The starting design is an 88-residue helical minibinder aimed at caspase recruitment domain-containing protein 16 isoform X1 from geckos (Gekkota).

Target: MADTKLREVRTQFVAKVNKAVIYGVLDDLQEEQVLNEAETEEVKQQSTLTQEQARMLIDGVRRKGPSASLIAIKCLCSRDAFLAEELGLKAFLAEPQGHQTKILPEPLLHIQKNAPTMMHD

Starting binder: QSKLSRDMNKFFRIAKQYIKVRKQGGGKDNSKEAKALWKELRKQKNKINKLMNEEEEKKKKKKKKNEEDEELKEQYTRTLRELARLNA

A model of the two together, with the target as the first chain:
């Protein structure tokens, strides 16, 4: 789940993200209607410190759930390739369970979204 | 001149080398040289980020101390006026 992935990488995200990437992702998330204008301004204005802004961004996105978190991961990957690599975000997006594989046997199609072994290993 | 400026210019030089190597491989090859340059760029980026965060903390502490000093100066001035008034 994308919100769990963001929880796992929170400490590294805060340590390694820069302000330009934070602001770009905020713009992307507002355009995607994940965050509204008030939420975006709160991240920018609560603190001038990059790391505090990073904490507010990742925690706010996580609280909005797995769909919002997935959009944020995609935005991060498009804006900072080094961060995406270091946090394993590209690998996360490439995982078959994150993208549903079309090679699953048809007996499993009606239940396989939540099955951790939908490929039967 | 600054340490940050020197580190950024080093990042740009390595980035130029990386782009050249990637163009020679048609953009598809992730040669041993390209991978080594990418790893160096990652290290340099993290060094620059750390310096930027340190500069932000320093600036905030300096601003806070300046604000505290200005408050003390104002209190000092008001106290002097009150003492002068009492001894007039």
């Amino acid at each position: 789940m994308a919100d769990t992935k963001l929880r796992e990488v929170r400490t590294q995200f805060v340590a390694k993200v820069n302000k330009a990437v934070i602001y770009g992702v905020l713009d992307d998330l507002q355009e995607e209607q994940v965050l509204n204008e008030a939420e975006t301004e709160e991240v920018k204005q609560q603190s001038t410190l990059t790391q505090e802004q990073a904490r507010m961004l990742i925690d706010g996105v996580r609280r909005k759930g797995p769909s919002a978190s997935l959009i944020a991961i995609k935005c991060l990957c498009s804006r900072d390739a080094f961060l995406a690599e270091e946090l394993g975000l590209k690998a996360f997006l490439a995982e078959p369970q994150g993208h549903q594989t079309k090679i699953l046997p048809e007996p499993l199609l009606h239940i396989q979204k939540n099955a951790p072994t939908m490929m039967h290993d | 001149q600054s340490k940050l400026s020197r580190d950024m210019n080093k990042f740009f030089r390595i980035a130029k080398q990386y782009i050249k190597v990637r163009k020679q491989g048609g953009g598809k090859d992730n040669s041993k040289e390209a991978k080594a340059l990418w790893k160096e760029l990652r290290k340099q980026k993290n060094k620059i980020n750390k310096l930027m965060n340190e500069e932000e903390e320093k600036k905030k502490k300096k601003k806070k101390k300046n604000e505290e000093d200005e408050e003390l100066k104002e209190q000092y001035t008001r106290t002097l006026r009150e003492l002068a008034r009492l001894n007039a």

All structures and binding effects here are computed predictions, not measurements.

The binder lies against the target along helix 2. At one end, its W38, L41, R42 and K45 surround target F82, while R42 and K45 form salt bridges with target E85 and D80, respectively. At the other, binder N53, E56 and K60 meet target Q51, T50 and L49. Each variant is compared with its parent, the best design so far.

## Variant 1

Is the R42A, K62G, Q75M, R81H variant predicted to lose or gain affinity? It gains, and becomes the parent. In helix 2, A42 still touches target F82 but gives up the E85 salt bridge and E86 contact. The other changed residues make no steady contact. The binder shifts, bringing its T77 against target A20 and its L83 against F82, but no single change can be credited.

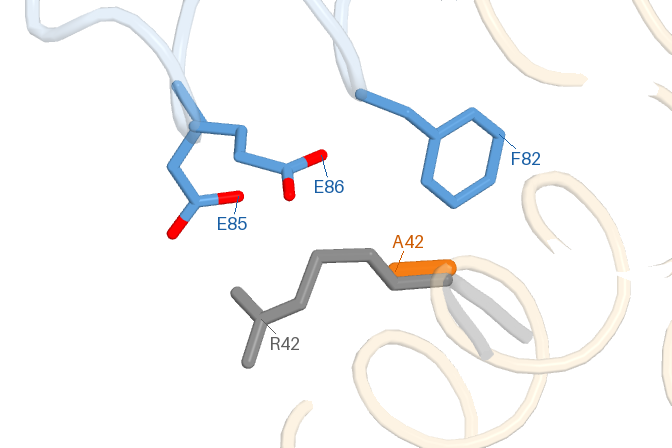
R42A beside target F82, E85 and E86, with the old side chain gray, the new orange and target residues blue. Throughout, dashed lines are the polar contacts of just the one model drawn; the discussion ignores those that don't recur across predictions.

## Variant 2

Could N46Y with A84R weaken the interaction? Yes, a large loss is predicted. In the parent, N46 hydrogen-bonds to target E86 and touches K16, while A84, in helix 3, grazes target S78 and R79. The variant cannot be placed reliably; either larger side chain may crowd the interface.

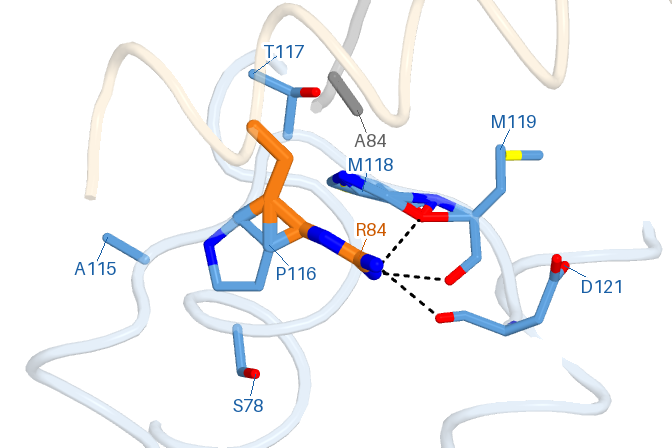
A84R with target S78 and residues of the target's C-terminal end.

## Variant 3

Would L41F with E57K compromise the binder's hold? Yes, the predicted hold loosens. Both helix 2 positions keep their target partners, 41 against F82 and 57 brushing L49, so the contacts do not explain the loss.

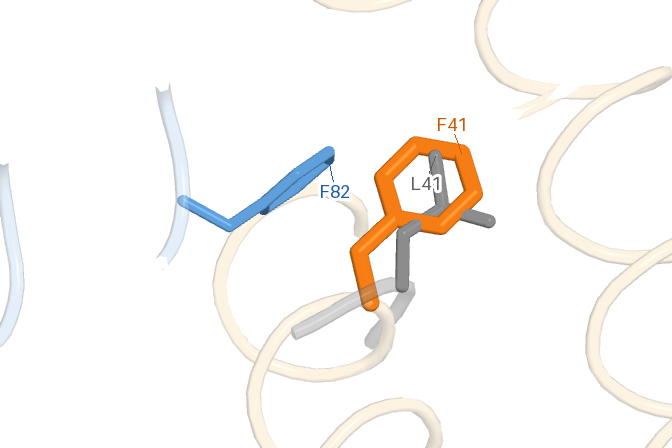
L41F beside target F82.

## Variant 4

Is the E56M variant predicted to bind more strongly? No, it appears far weaker. Binder E56 forms a salt bridge with target K19, rests against L49 and T50, and hydrogen-bonds to the backbone and side chain of T50. Methionine cannot replace these polar bonds, which may be why no dependable binding arrangement emerges.

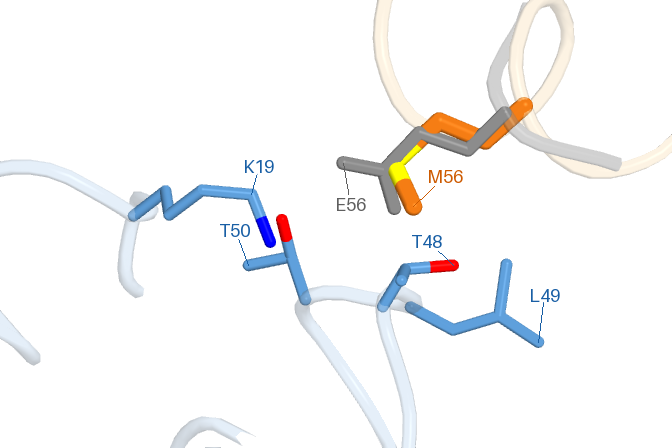
E56M overlaid on the parent's pose, near target K19, L49 and T50.

## Variant 5

Does N53D weaken or strengthen the modelled association? It weakens it greatly. Binder N53, in helix 2, lies against target Q51, whereas the variant's placement is uncertain. Aspartate is about the same size, so the likely cause is its negative charge or the lost amide.

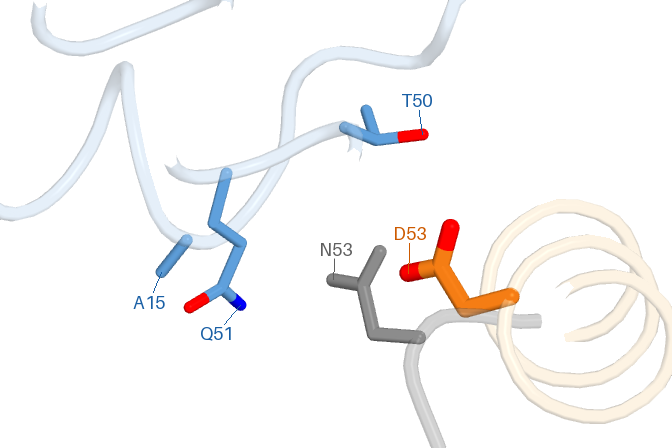
N53D with target A15, T50 and Q51.

## Variant 6

Does K45D with E56M damage the interface? Yes, predicted binding suffers badly, with no reliable placement. K45D puts an acid where lysine pairs with target D80, inviting repulsion. However, E56M alone already causes a large loss, so the cost of K45D is unknown.

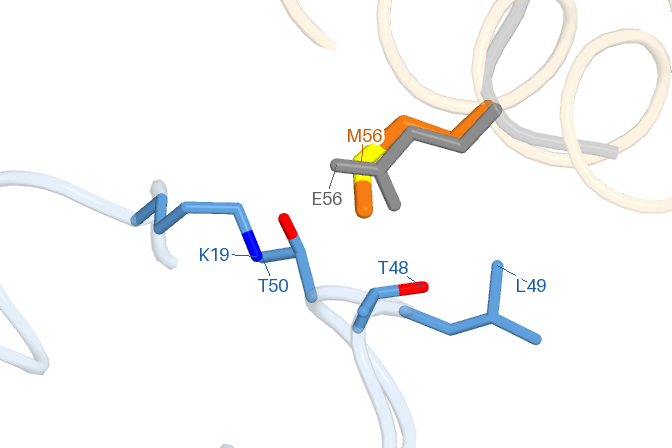
E56M superimposed on the parent's pose, beside target K19, L49 and T50.

## Variant 7

Does combining N53H, E57K, Y76F and L80K lose or gain predicted affinity? It loses affinity. H53 adds hydrogen bonds to target Q51 and the V17 backbone, and K57 stays peripheral. In helix 3, F76 loses a glancing contact with target N18, and K80 abandons leucine's contact with F82. That lost hydrophobic packing may outweigh the new bonds.

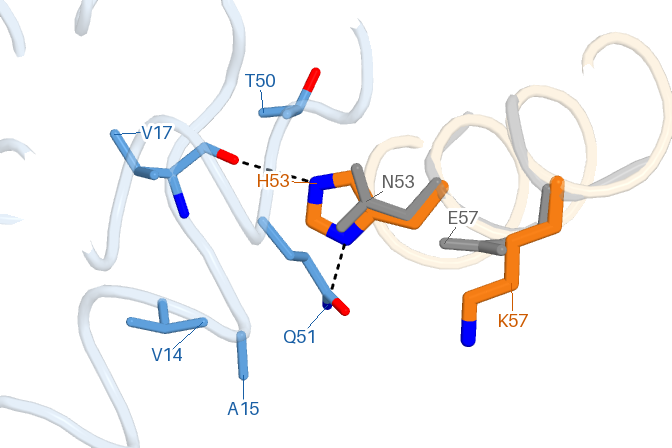
N53H and E57K near target V17, T50 and Q51, with the parent overlaid on the new pose.

## Variant 8

Could K45Y with N87Q weaken the interaction? Unlikely; the pair is predicted to strengthen it, and both are carried forward. Y45 trades the salt bridge with target D80 for a hydrogen bond and lies against D80 and F82. A ring bearing a hydroxyl plausibly suits this aromatic and acidic patch. In helix 3, Q87 still touches target A81 and adds a backbone hydrogen bond to K90. Binder F11 also reaches F82, although binder N53 leaves Q51. Either change could be responsible.

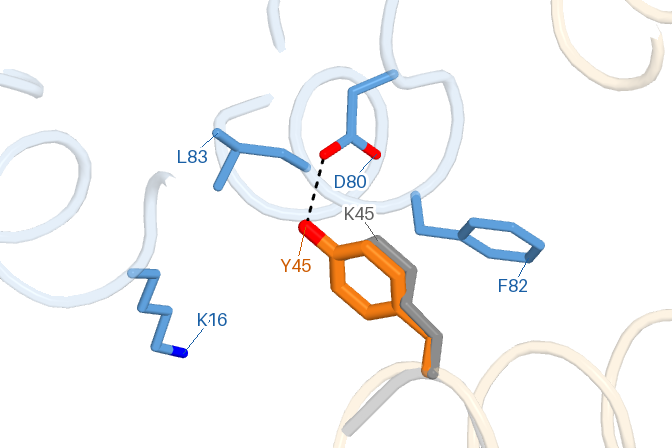
K45Y near target K16, D80 and F82, with the parent overlaid on the new pose.

## Variant 9

Would A42R compromise the binder's hold? No, the predicted hold tightens, and this becomes the parent. The restored arginine keeps contact with target F82 and regains the E85 salt bridge, the likely source of the gain. This suggests that variant 1 owed its improvement to its other changes, though the surroundings now differ.

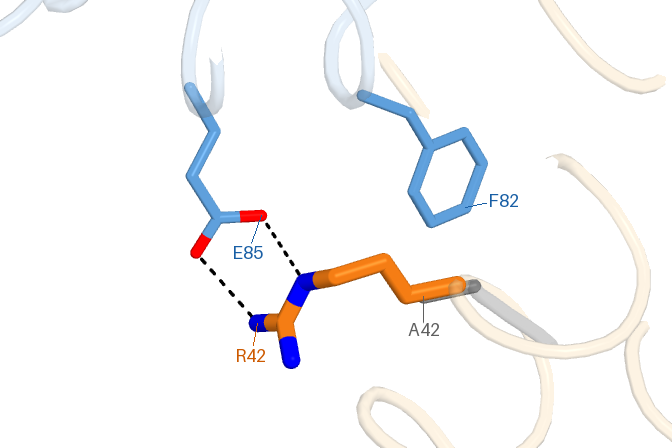
A42R beside target F82 and E85.

## Variant 10

Is the W38K, A84N variant predicted to bind more strongly? No, it appears much weaker. K38 forms a salt bridge with target E85 but loses tryptophan's packing against A81 and F82. N84 exchanges packing against target S78 and A81 for hydrogen bonds to the R79 and A81 backbone. Binder F11 also leaves F82. The new polar bonds apparently cannot repay the lost packing.

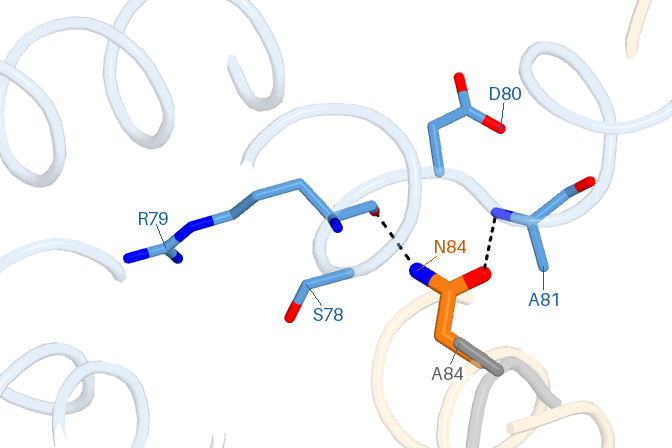
A84N near target S78 to A81, with the parent overlaid on the new pose.

## Variant 11

Does L41Y with H81N weaken or strengthen the modelled association? It weakens it sharply, leaving no trustworthy arrangement. In the parent, L41 touches target F82, while H81 in helix 3 only skims S78 and R79. Tyrosine may be too bulky beside F82, consistent with variant 3, but neither variant isolates position 41.

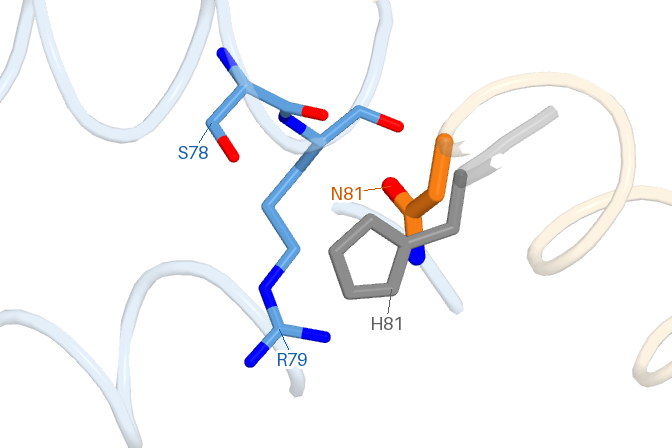
H81N beside target S78 and R79.

## Variant 12

Does E56D damage the interface? Yes, binding is expected to suffer. D56 keeps the hydrogen bonds to target T50 and gains a K19 salt bridge that the current parent lacks, but no longer nestles against L49 and T50. Together with E56M, this suggests the site needs both glutamate's carboxylate and its length.

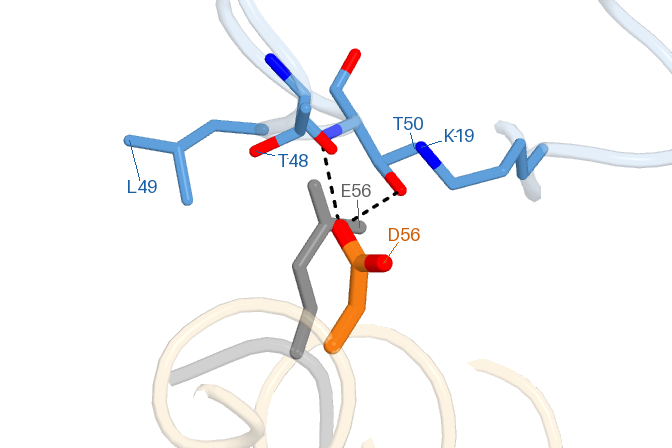
E56D near target K19, L49 and T50, with the parent overlaid on the new pose.

## Variant 13

Does the Q1S variant lose or gain predicted affinity? It loses affinity. Neither residue at the binder's N-terminus steadily touches the target. Elsewhere, binder K60 leaves target L49 and binder W38 settles against target E85, but the contacts offer no direct explanation.

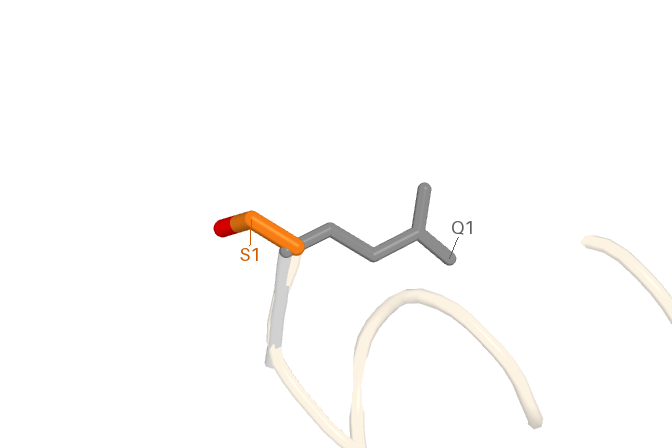
Q1S with the parent overlaid on the new pose and no target residue nearby.

## Variant 14

Could L83K weaken the interaction? Yes, the predicted loss is large. Binder L83, in helix 3, presses against target F82, and with lysine there the binder cannot be positioned with confidence. Burying a charge beside that nonpolar ring is probably costly.

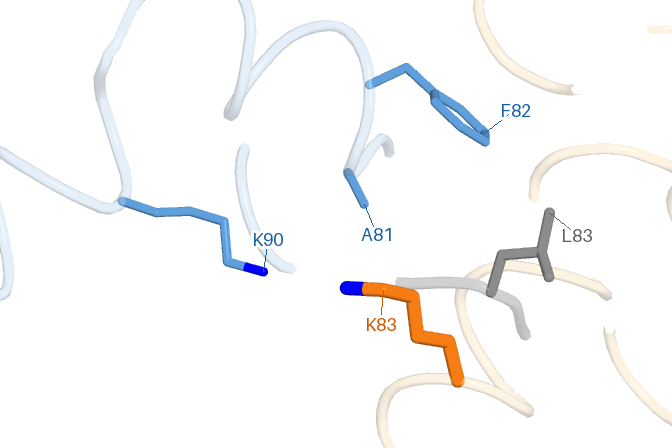
L83K overlaid on the parent's pose, near target A81, F82 and K90.

## Variant 15

Would E56D with L83V compromise the binder's hold? Yes, the modelled hold is far looser. D56 retains only side-chain hydrogen bonding to target T50. V83 still touches target F82, but binder K60, A84 and Q87 lose contact with L49, S78 and A81, respectively. The loss exceeds that of E56D alone, suggesting the shorter valine adds a cost.

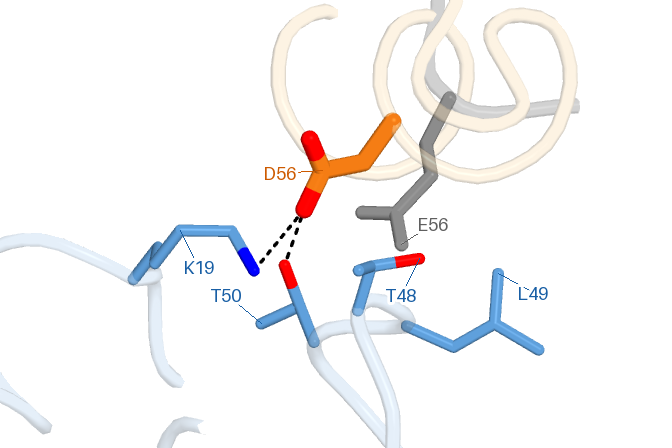
E56D with target K19, T48, L49 and T50.

## Variant 16

Is the G25N, E33A, E56D, Q87N variant predicted to bind more strongly? No, it appears weaker. Positions 25 and 33, in helices 1 and 2, make no steady target contact. D56 loses its packing and its bond to the target T50 backbone, while N87 keeps the K90 bond but leaves target A81. E56D alone could account for the decline.

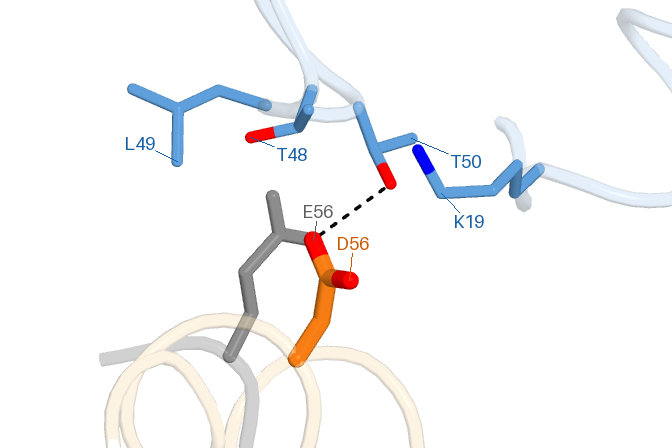
E56D beside target K19 and T48 to T50.

## Variant 17

Does L41A with A88Q weaken or strengthen the predicted association? It strengthens it, and both changes are kept. A41 still touches target F82, and the binder's last residue makes no steady contact before or after. Alanine may ease crowding around F82, fitting the losses with aromatic residues at 41, though its effect is not isolated.

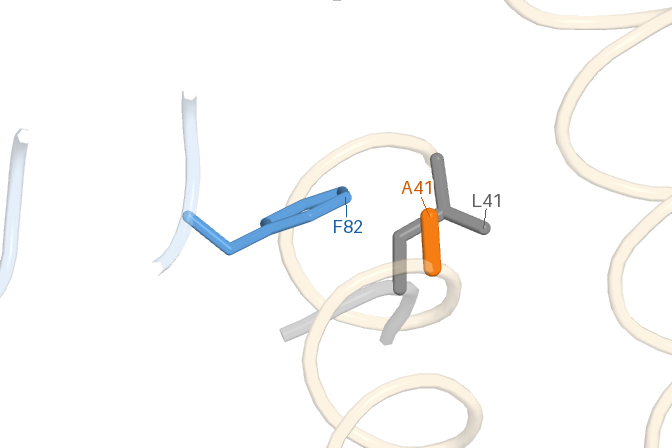
L41A beside target F82.

## What the target favors

Variant 17 is the best design overall, with predicted binding far better than the start. It carries L41A, K45Y, K62G, Q75M, R81H, N87Q and A88Q.

Final binder: QSKLSRDMNKFFRIAKQYIKVRKQGGGKDNSKEAKALWKEARKQYNKINKLMNEEEEKKKKGKKKNEEDEELKEMYTRTLHELARLQQ

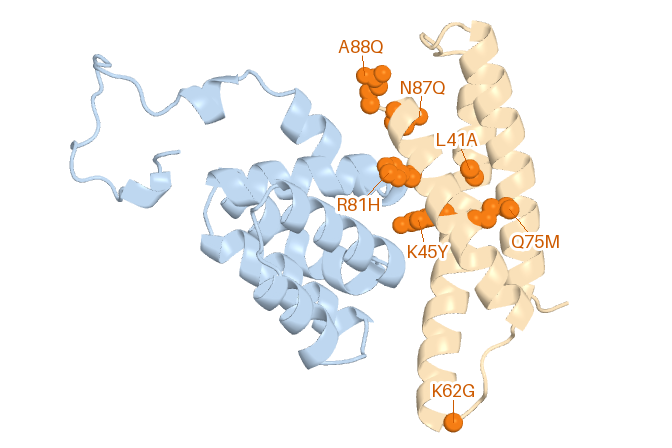
The final complex, with the target pale blue, the binder pale orange and side chains that differ from the start as orange spheres.

The predictions favor a nonpolar pocket around target F82, built from binder F11, W38, A41, Y45, L80 and L83. Leucine at 83 has direct support. The preferences for tryptophan at 38, a small residue at 41, tyrosine at 45 and leucine at 80 are inferred from combined changes. At the rim, the favored side chains both pack and bond to target acids: R42 and W38 with E85, and Y45 with D80. Binder A84 and Q87 cover the neighboring target A81.

At the other end, the predictions favor glutamate at 56 to grip target L49 and T50, and asparagine over aspartate at 53. They disfavor lysine in place of the pocket's tryptophan or leucines, aromatic bulk at 41, and a shorter or nonpolar residue at 56. Added polar bonds tend not to help when they come at the expense of packing.